# Editing a nanobody against a Micrococcales head-to-tail stopper

Target, a head-to-tail stopper from Micrococcales (possibly one domain of it): MSDELADFYVHTVTVETHQGTNGYGADVLEAPHILTPPDTGCFVERKRRLVRDKAGEQVVSETTVYTYRDAEPLFTVDSVVTIDGVASRVLTVAVSDSGGLELPDHIAVYLT

Starting binder, a nanobody (VHH): QVQLVETGGGLVQAGGSLRLSCAASGSILGFELMGWFRQAPGKEREFVATIEWSDDSTYYADSVKGRFTISRDNGKNMVYLQMHSLKPEDTAIYYCAALVPRDPKSLILKVYWGQGTQVTVSS

A model of the two together, with the target as the first chain:
Amino acid sequence: MSDELADFYVHTVTVETHQGTNGYGADVLEAPHILTPPDTGCFVERKRRLVRDKAGEQVVSETTVYTYRDAEPLFTVDSVVTIDGVASRVLTVAVSDSGGLELPDHIAVYLT
Amino acid sequence: QVQLVETGGGLVQAGGSLRLSCAASGSILGFELMGWFRQAPGKEREFVATIEWSDDSTYYADSVKGRFTISRDNGKNMVYLQMHSLKPEDTAIYYCAALVPRDPKSLILKVYWGQGTQVTVSS
């Protein structure tokens, strides 16, 4: 796991990856994965941002998690992310912007 | 580009105090986070403290909790590390670092590092 932000990944989160809904409309979540220093980790930012949800509607994200590019598969839309005992849902994930000069080595995960 | 300049390093006896300052310039997009790291001879650079720019949330390495305080000036691009109860083990080059948005329409972050300032704690 390598990216230029790695020194800053000093926070711990737990993610339960959303796999879909079952035939009764209930969420199907994977067992918790823990991202924690020193081997994994993330940077948690408490910052209000407007993002678009999976339906394309503008919604407010209250928290952003920055972490390794390779962790992207853990953070599907509606995955549950727990930080300091408080659970939030993934609204969207930003990976790379075609306007950038180089691909980022990290992702930004926007939470409710 | 962003430039970070550390000041306040020096020689101090064990049990003493120092205050490090970091002046940041060159960012028109602001900061997401600023922090302090340190590197002792023969060791890897290690985390010391960070402060989130949006709400001033702080986080500290266990080895410095209760002895070091990170803070910033509201309205200025200045970050401070107040160090108390210094130990010989705190001897290192201390680096200021910043996470800065690279592109206003994306949240791609870029890391900038200062040149470092030497802190030496004698027994």
């Amino acid at each position: 796991m390598s990216d230029e932000l790695a020194d800053f990944y000093v926070h711990t989160v737990t993610v339960e990856t959303h796999q879909g809904t079952n035939g009764y409309g209930a969420d199907v979540l994977e067992a918790p994965h823990i991202l924690t220093p020193p081997d994994t980790g993330c940077f948690v930012e408490r910052k209000r941002r407007l993002v678009r949800d999976k339906a394309g509607e503008q919604v407010v994200s209250e928290t952003t998690v920055y972490t390794y590019r390779d962790a992207e598969p853990l953070f599907t839309v509606d995955s549950v992310v727990t930080i300091d005992g408080v659970a939030s849902r993934v609204l969207t994930v930003a990976v790379s912007d075609s306007g950038g000069l180089e691909l980022p080595d990290h992702i930004a995960v926007y939470l409710t | 580009q962003v430039q970070l300049v550390e000041t306040g390093g020096g020689l101090v006896q064990a049990g003493g105090s120092l205050r490090l300052s970091c002046a940041a310039s060159g960012s028109i997009l602001g900061f997401e986070l600023m922090g302090w790291f340190r590197q002792a001879p023969g060791k890897e650079r290690e985390f010391v403290a960070t402060i989130e720019w949006s709400d001033d949330s702080t986080y500290y390495a266990d080895s410095v909790k209760g002895r070091f305080t990170i803070s910033r000036d509201n309205g200025k691009n200045m970050v401070y590390l107040q160090m108390h109860s210094l130990k010989p083990e705190d001897t290192a080059i201390y680096y200021c670092a910043a996470l800065v948005p690279r592109d206003p329409k994306s949240l791609i972050l870029k890391v900038y590092w200062g040149q470092g300032t030497q802190v030496t704690v004698s027994s």

All structures and outcomes here are model predictions, not experimental results. Numbering runs sequentially along each chain and follows no antibody scheme.

The site combines a target helix carrying Asp7 and Phe8, nearby loop residues Glu4, Leu5 and Val10, and strands presenting Phe43, Tyr66, Tyr110 and a charged stretch from Glu45 to Arg49. Binder Leu33 and Leu99 touch both phenylalanines, framework Arg45 forms a salt bridge with target Asp7, and CDR2 hydrogen-bonds to the backbone of target Arg46.

Each trial edits the best binder so far, called the incumbent.

## Trial 1: Ser106Arg

The call for Ser106Arg is that predicted binding is down. Binder Ser106, in CDR3, has no stable target contact, and the arginine variant cannot be placed with confidence. No lost serine contact explains this, though a long cation may sit poorly near target Lys47 and Arg49. Serine stays.

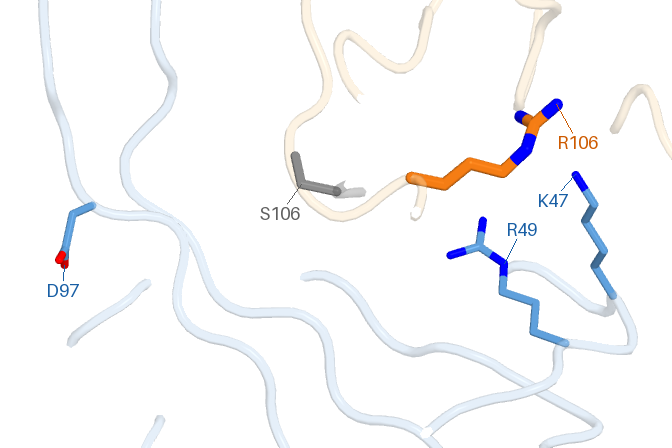
Ser106Arg, with the old side chain in gray, the new one in orange, and target Lys47, Arg49 and Asp97 in blue. Here and below, any dashes link polar atoms that lie close in one sampled model; the discussion ignores those that don't recur across predictions.

## Trial 2: Glu32Gln

In the model, the Glu32Gln variant seems to bind less strongly than the incumbent. Binder Glu32, in CDR1, forms salt bridges with target Lys47 and Arg49 while resting against the like-charged Glu45. Glutamine keeps the shape without the charge and yields no reliable pose. In this background, the attraction probably outweighs the repulsion. The edit is dropped.

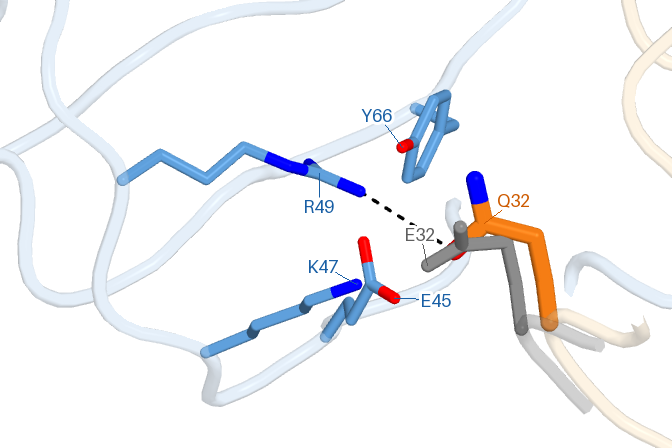
Glu32Gln with target Glu45, Lys47, Arg49 and Tyr66.

## Trial 3: Ser54Trp

Computed against the incumbent, Ser54Trp is negative for binding. Binder Ser54, in CDR2, hydrogen-bonds to the backbone of target Arg46 and touches target Lys47. The variant's placement is uncertain, but such a close approach to a strand plausibly leaves little room for an indole. Serine is retained.

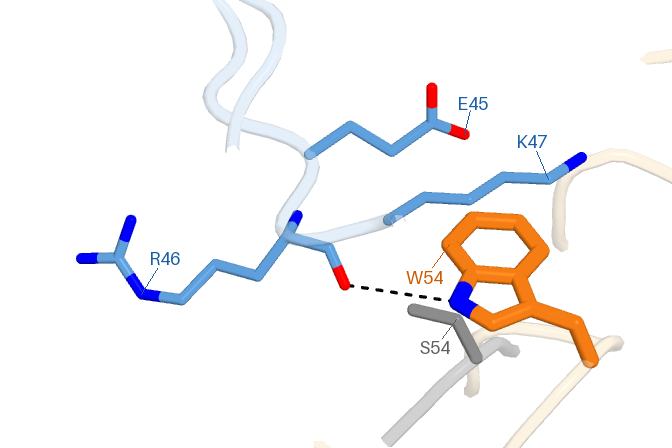
Ser54Trp with target Glu45, Arg46 and Lys47.

## Trial 4: Val111Tyr

The predicted verdict on Val111Tyr is greatly reduced binding. Binder Val111, in CDR3, sits among target Glu4, Leu5 and Phe8. With tyrosine, no convincing complex emerges, which suggests that the ring overfills this corner. The incumbent stands.

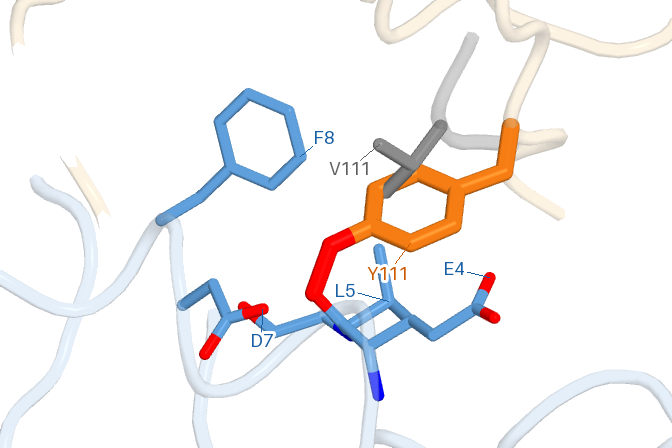
Val111Tyr with target Glu4, Leu5, Asp7 and Phe8.

## Trial 5: Leu33Asn

Were the binder to take on Leu33Asn, the expected result would be little change in binding. In CDR1, Leu33 touches target Phe8 and Phe43. Asparagine reaches only Phe43, while binder Thr50 picks up Phe8, perhaps offsetting the loss of hydrophobic surface. The edit is not carried forward.

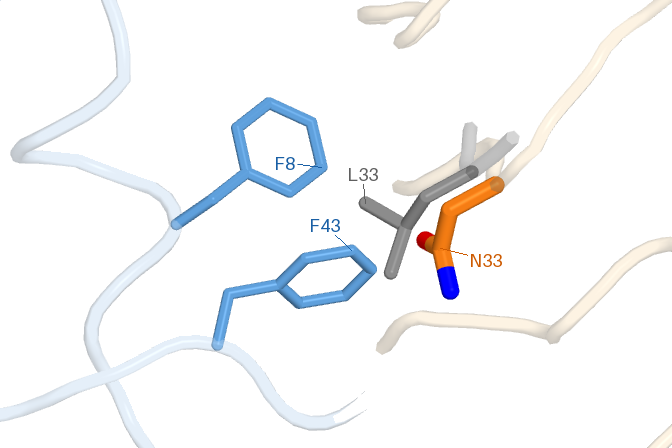
Leu33Asn with target Phe8 and Phe43.

## Trial 6: Glu52Asp/Leu99Phe/Leu109Thr

Here Glu52Asp/Leu99Phe/Leu109Thr is examined, and modelled binding is sharply diminished. Binder Glu52, in CDR2, hydrogen-bonds to the backbone of target Arg46. In CDR3, Leu99 lies against target Phe8 and Phe43, and Leu109 against target Leu5 and Tyr66. The variant has no dependable pose. Shorter reach at 52, more bulk at 99 or less hydrophobic surface at 109 could each be responsible. None is kept.

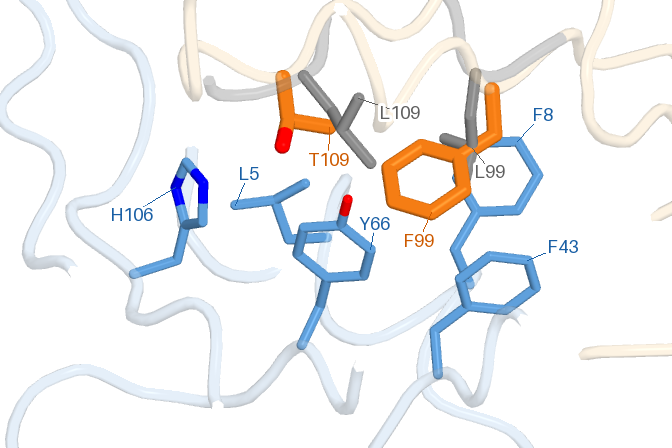
Leu109Thr and Leu99Phe with target Leu5, Phe8, Phe43, Tyr66 and His106.

## Trial 7: Ile108Asn

For Ile108Asn, the call is that predicted binding is flat. Binder Ile108, in CDR3, only grazes target Asp97 and His106. Asparagine hydrogen-bonds to target Ser96, and binder Leu107 gains contacts with target His106 and Ala108. The new bond may merely repay the cost of taking the amide out of water. Isoleucine stays.

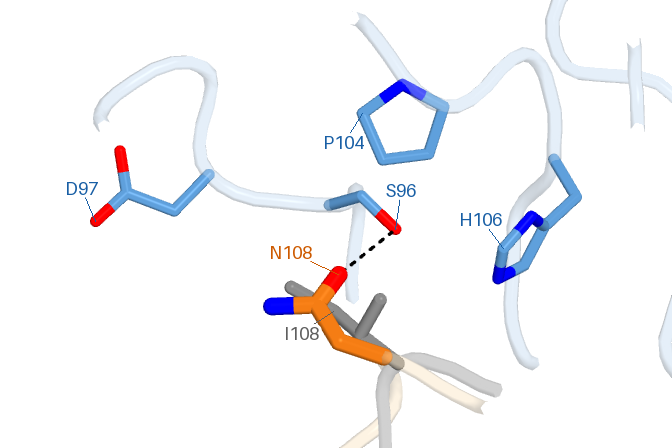
Ile108Asn with target Ser96, Asp97, Pro104 and His106.

## Trial 8: Leu99Trp

The Leu99Trp variant is predicted to bind far less strongly than the incumbent. Binder Leu99 fits against target Phe8 and Phe43 at the hydrophobic center of the site, whereas the tryptophan variant finds no trustworthy pose. A large, rigid ring is probably too much for this space, however hydrophobic it is. Leucine remains.

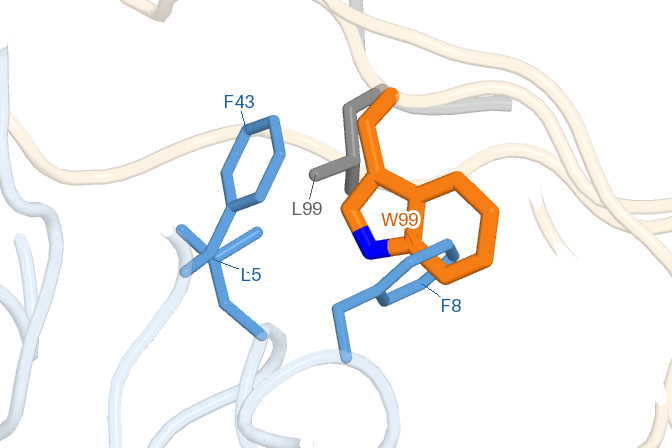
Leu99Trp, with the variant laid onto the earlier design's pose, beside target Leu5, Phe8 and Phe43.

## Trial 9: Ala98Leu/Ser106Asn/Leu107Arg

Computed against the incumbent, Ala98Leu/Ser106Asn/Leu107Arg is strongly negative for binding. Of these CDR3 residues, only Leu107 has a steady partner, target Tyr110. The variant cannot be positioned reliably. Replacing that nonpolar contact with a charge may hurt, as may crowding the loop's base at 98, but the effects cannot be separated. The set is discarded.

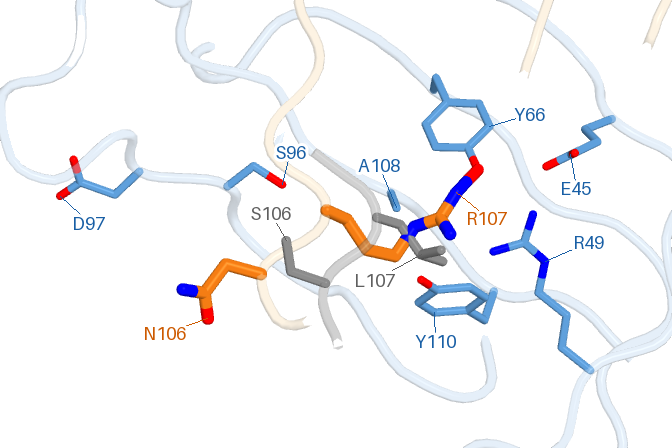
Leu107Arg and Ser106Asn with target residues including Arg49, Tyr66, Ser96 and Tyr110.

## Trial 10: Leu33Val

The verdict on Leu33Val is improved predicted binding. Where binder Leu33 touches target Phe8 and Phe43, valine keeps Phe43. Binder Thr50 now meets target Phe8, and the backbone of binder Val111 hydrogen-bonds to target Glu4. Asparagine gives the same Thr50 contact without benefit, so being both compact and nonpolar may be what counts. This variant becomes the incumbent.

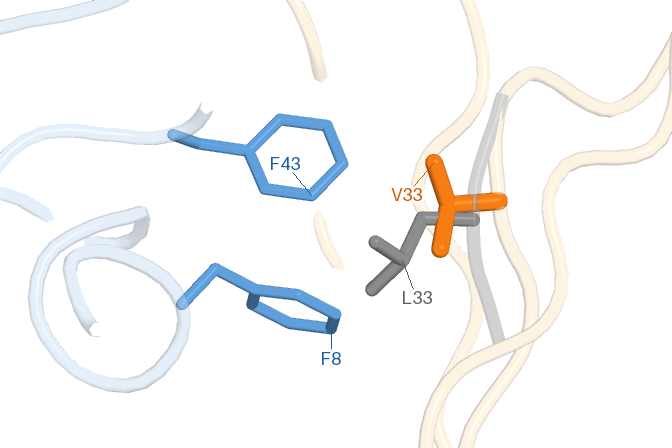
Leu33Val with target Phe8 and Phe43.

## Trial 11: Tyr59Asn/Leu107Ile/Lys110Asp

Were the binder to adopt Tyr59Asn/Leu107Ile/Lys110Asp, predicted binding would stay about the same. In CDR2, Asn59 trades packing against target Val10 and His11 for a hydrogen bond to His11. In CDR3, Ile107 keeps target Ala94 and Tyr110 and adds Ser96, while binder Asp110 replaces a salt bridge to target Glu4 with a like-charge pairing. Binder Val111 also loses its backbone bond to that glutamate. Gains and losses may cancel, and the incumbent holds.

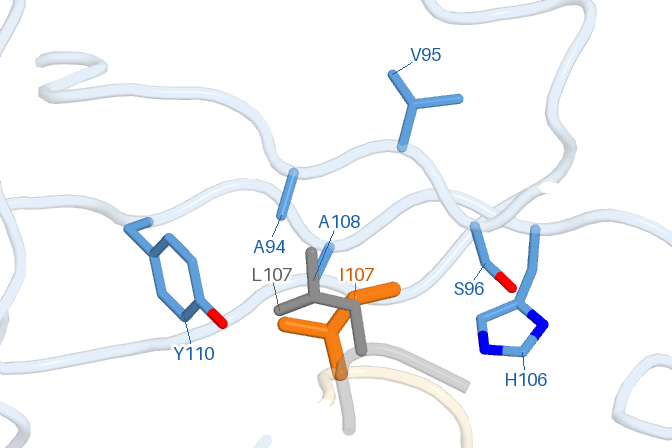
Leu107Ile with target Ala94, Val95, Ser96, His106, Ala108 and Tyr110.

## Trial 12: Glu32Ala/Pro101Tyr/Ile108Leu

Here Glu32Ala/Pro101Tyr/Ile108Leu is examined, and modelled binding is enhanced. Binder Ala32 gives up the salt bridges to target Lys47 and Arg49, escapes the like charge of target Glu45, and touches target Phe43. In CDR3, where Pro101 has no consistent partner, Tyr101 hydrogen-bonds to target Glu45, Lys47 and Arg49. Binder Leu108 extends its position's reach from target Ser96 to Ala94, His106 and Ala108, and binder Arg102 gains a hydrogen bond to target Ser96.

A tyrosine hydroxyl can both donate and accept hydrogen bonds, which suits a patch of mixed charge. That may be why losing the charge at 32 is tolerated here but not in Glu32Gln, although no edit can be credited alone. All three are carried forward.

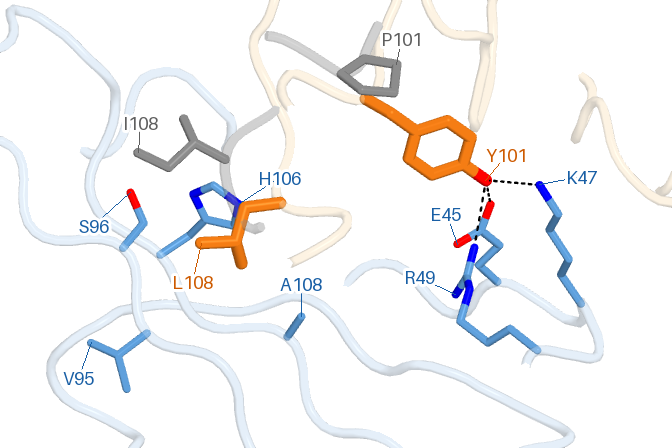
Ile108Leu and Pro101Tyr with target Glu45, Lys47, Arg49, Val95, Ser96, His106 and Ala108.

## Trial 13: Leu108Pro

The call for Leu108Pro is that computed binding is flat. Proline retains target Ser96 but lets go of Ala94, His106 and Ala108. Binder Arg102 loses its hydrogen bond, while binder Leu107 takes over target Ala108. As with Ile108Asn, the outcome suggests a tolerant position. Leucine stays.

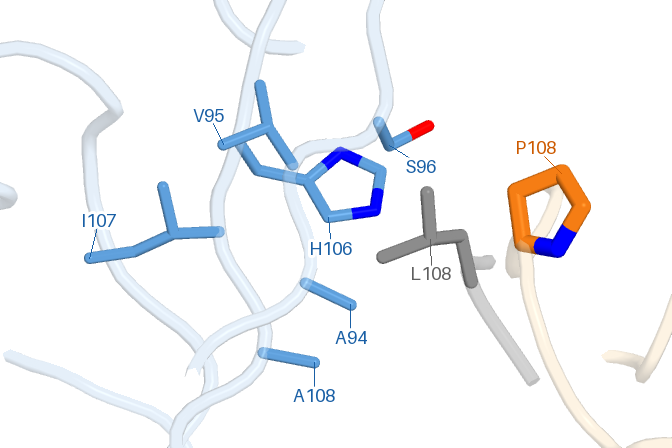
Leu108Pro with target Ala94, Val95, Ser96, His106, Ile107 and Ala108.

## Trial 14: Val111Ala

The Val111Ala variant seems, by prediction, to bind more strongly than the incumbent. Binder Val111 rests against target Glu4 and Leu5. Alanine releases Leu5 but still touches Glu4 and hydrogen-bonds to it through its backbone. The salt bridge between binder Lys110 and target Glu4 also reappears. Together with Val111Tyr, this suggests that a small side chain lets the loop settle closer. Ala111 joins the incumbent.

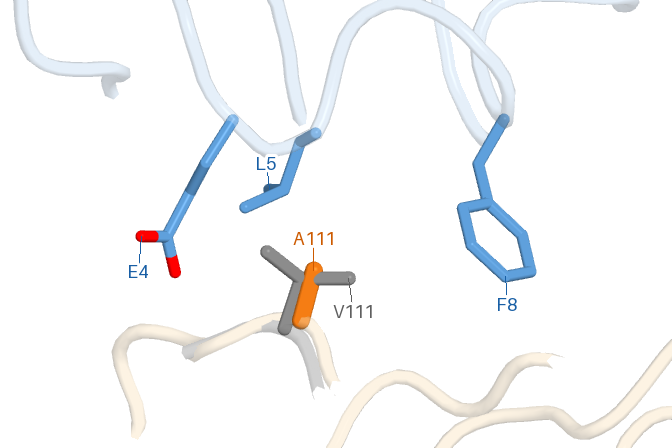
Val111Ala with target Glu4, Leu5 and Phe8.

## Trial 15: Ser106Asn

Computed against the incumbent, Ser106Asn is flat for binding. Binder Ser106 only brushes target Tyr110, whereas Asn106 hydrogen-bonds through its backbone to target Arg49, with no evident benefit. This hints that the other edits drive the loss in trial 9, though the background differs. The edit is not kept.

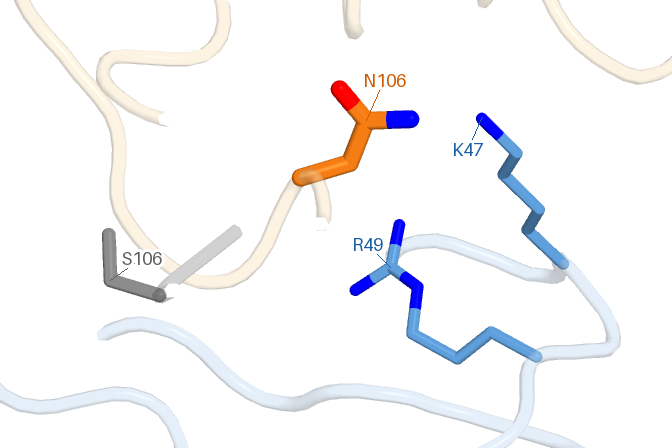
Ser106Asn, with the old binder laid onto the new pose, beside target Lys47 and Arg49.

## Trial 16: Ala98Arg

The modelled verdict on Ala98Arg is greatly reduced binding. Either residue makes only glancing contact with target Phe8. The losses appear elsewhere: binder Ala32 and Leu109 leave target Phe43, and binder Ser54 leaves target Lys47. A bulky residue at the base of CDR3 may disturb the surrounding loops, which would also fit trial 9. Alanine remains.

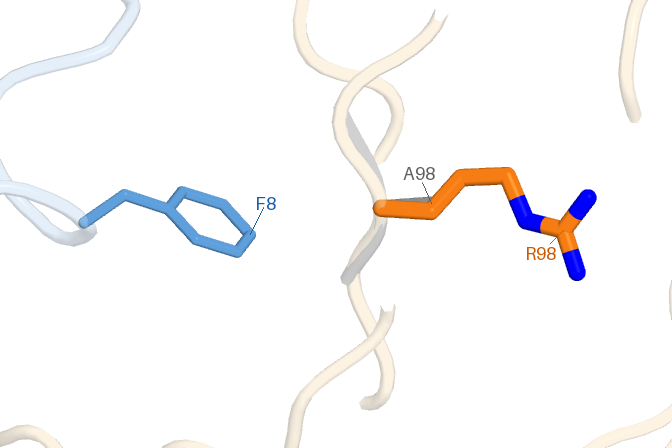
Ala98Arg with target Phe8.

## Trial 17: Ala32Met

Were the binder to take on Ala32Met, the predicted result would be a loss of binding. Methionine keeps target Phe43 and adds Glu45 and Tyr66. However, binder Ser54, Leu99 and Tyr101 lose their packing against target Lys47, Phe43 and Glu45, respectively. The longer chain appears to win contacts at its neighbors' expense. The edit is dropped.

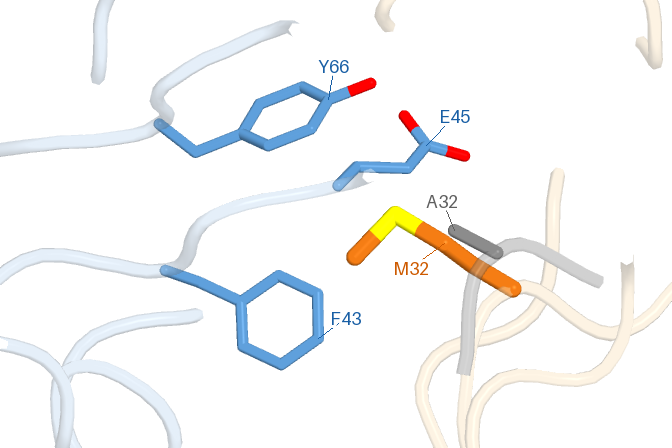
Ala32Met with target Phe43, Glu45 and Tyr66.

## Trial 18: Arg102Lys

Here Arg102Lys is examined, and predicted binding is essentially unaffected. Binder Arg102, in CDR3, hydrogen-bonds to target Ser96, while lysine keeps the charge but finds no lasting partner. Binder Tyr101 and Leu108 also shed some packing. The hydrogen bond therefore looks dispensable. The incumbent keeps arginine.

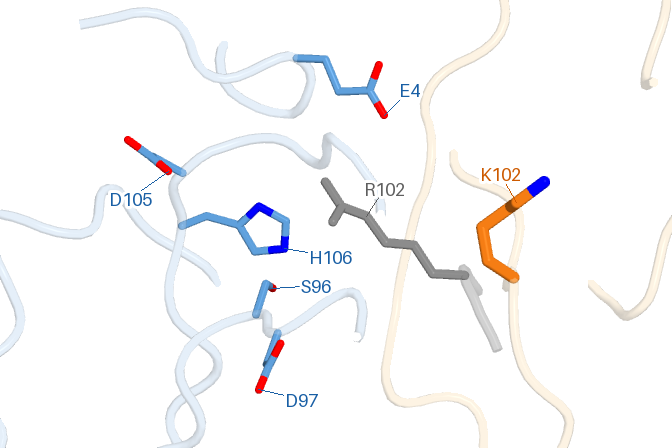
Arg102Lys with target Glu4, Ser96, Asp97, Asp105 and His106.

## Trial 19: Ser54Arg

For Ser54Arg, the call is that expected binding is down. Arginine preserves the hydrogen bond to the backbone of target Arg46 but leans on that residue instead of target Lys47. Binder Glu52 loses its own bond to the same backbone, and binder Tyr101 its bond to target Lys47. As with tryptophan, size is a plausible cause. Serine stays.

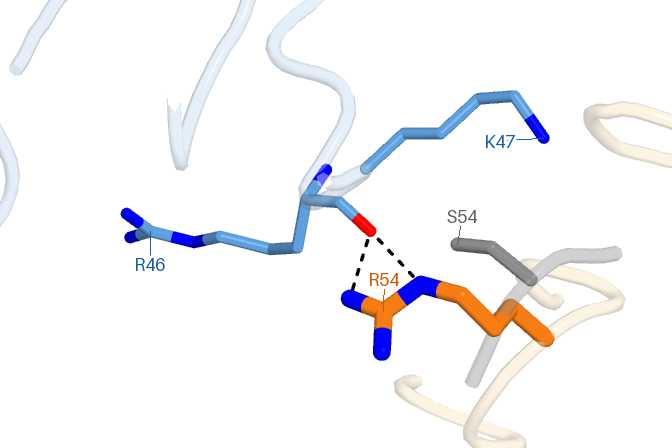
Ser54Arg with target Arg46 and Lys47.

## The final design

The best design carries Glu32Ala/Leu33Val/Pro101Tyr/Ile108Leu/Val111Ala. It is predicted to bind far better than the starting binder, and its interface is modelled with confidence.

Final sequence: QVQLVETGGGLVQAGGSLRLSCAASGSILGFAVMGWFRQAPGKEREFVATIEWSDDSTYYADSVKGRFTISRDNGKNMVYLQMHSLKPEDTAIYYCAALVYRDPKSLLLKAYWGQGTQVTVSS

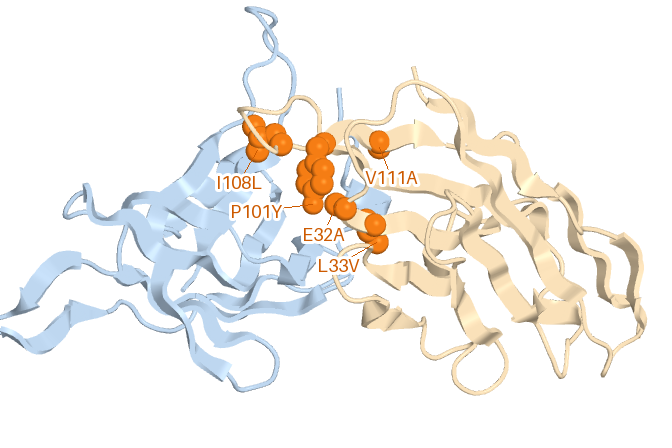
The whole final complex, with the target in pale blue, the binder in pale orange, and side chains that differ from the start as orange spheres.

## What this target wants from a binder

The predictions favor a close, uncrowded hydrophobic fit around target Leu5, Phe8 and Phe43. Binder Val33, Leu99 and Leu109 supply aliphatic surface there. Framework Phe37, Arg45 and Trp113 meet target Asp7, although no trial tests them.

Along the target's charged strand, the favored arrangement has binder Glu52 and a small Ser54 bonding to the backbone of target Arg46. Binder Tyr101 engages target Glu45, Lys47 and Arg49, with its predicted benefit seen only alongside binder Ala32 and Leu108. Near target Glu4, the models prefer alanine at binder position 111, next to the salt-bridging Lys110.

Binder position 108 tolerates varied side chains, 102 accepts lysine, and 106 accepts asparagine but not arginine. The main thing to avoid is excess bulk at binder positions 32, 54, 98, 99 and 111, where the large replacements tried all lower predicted binding, even when they add contacts of their own.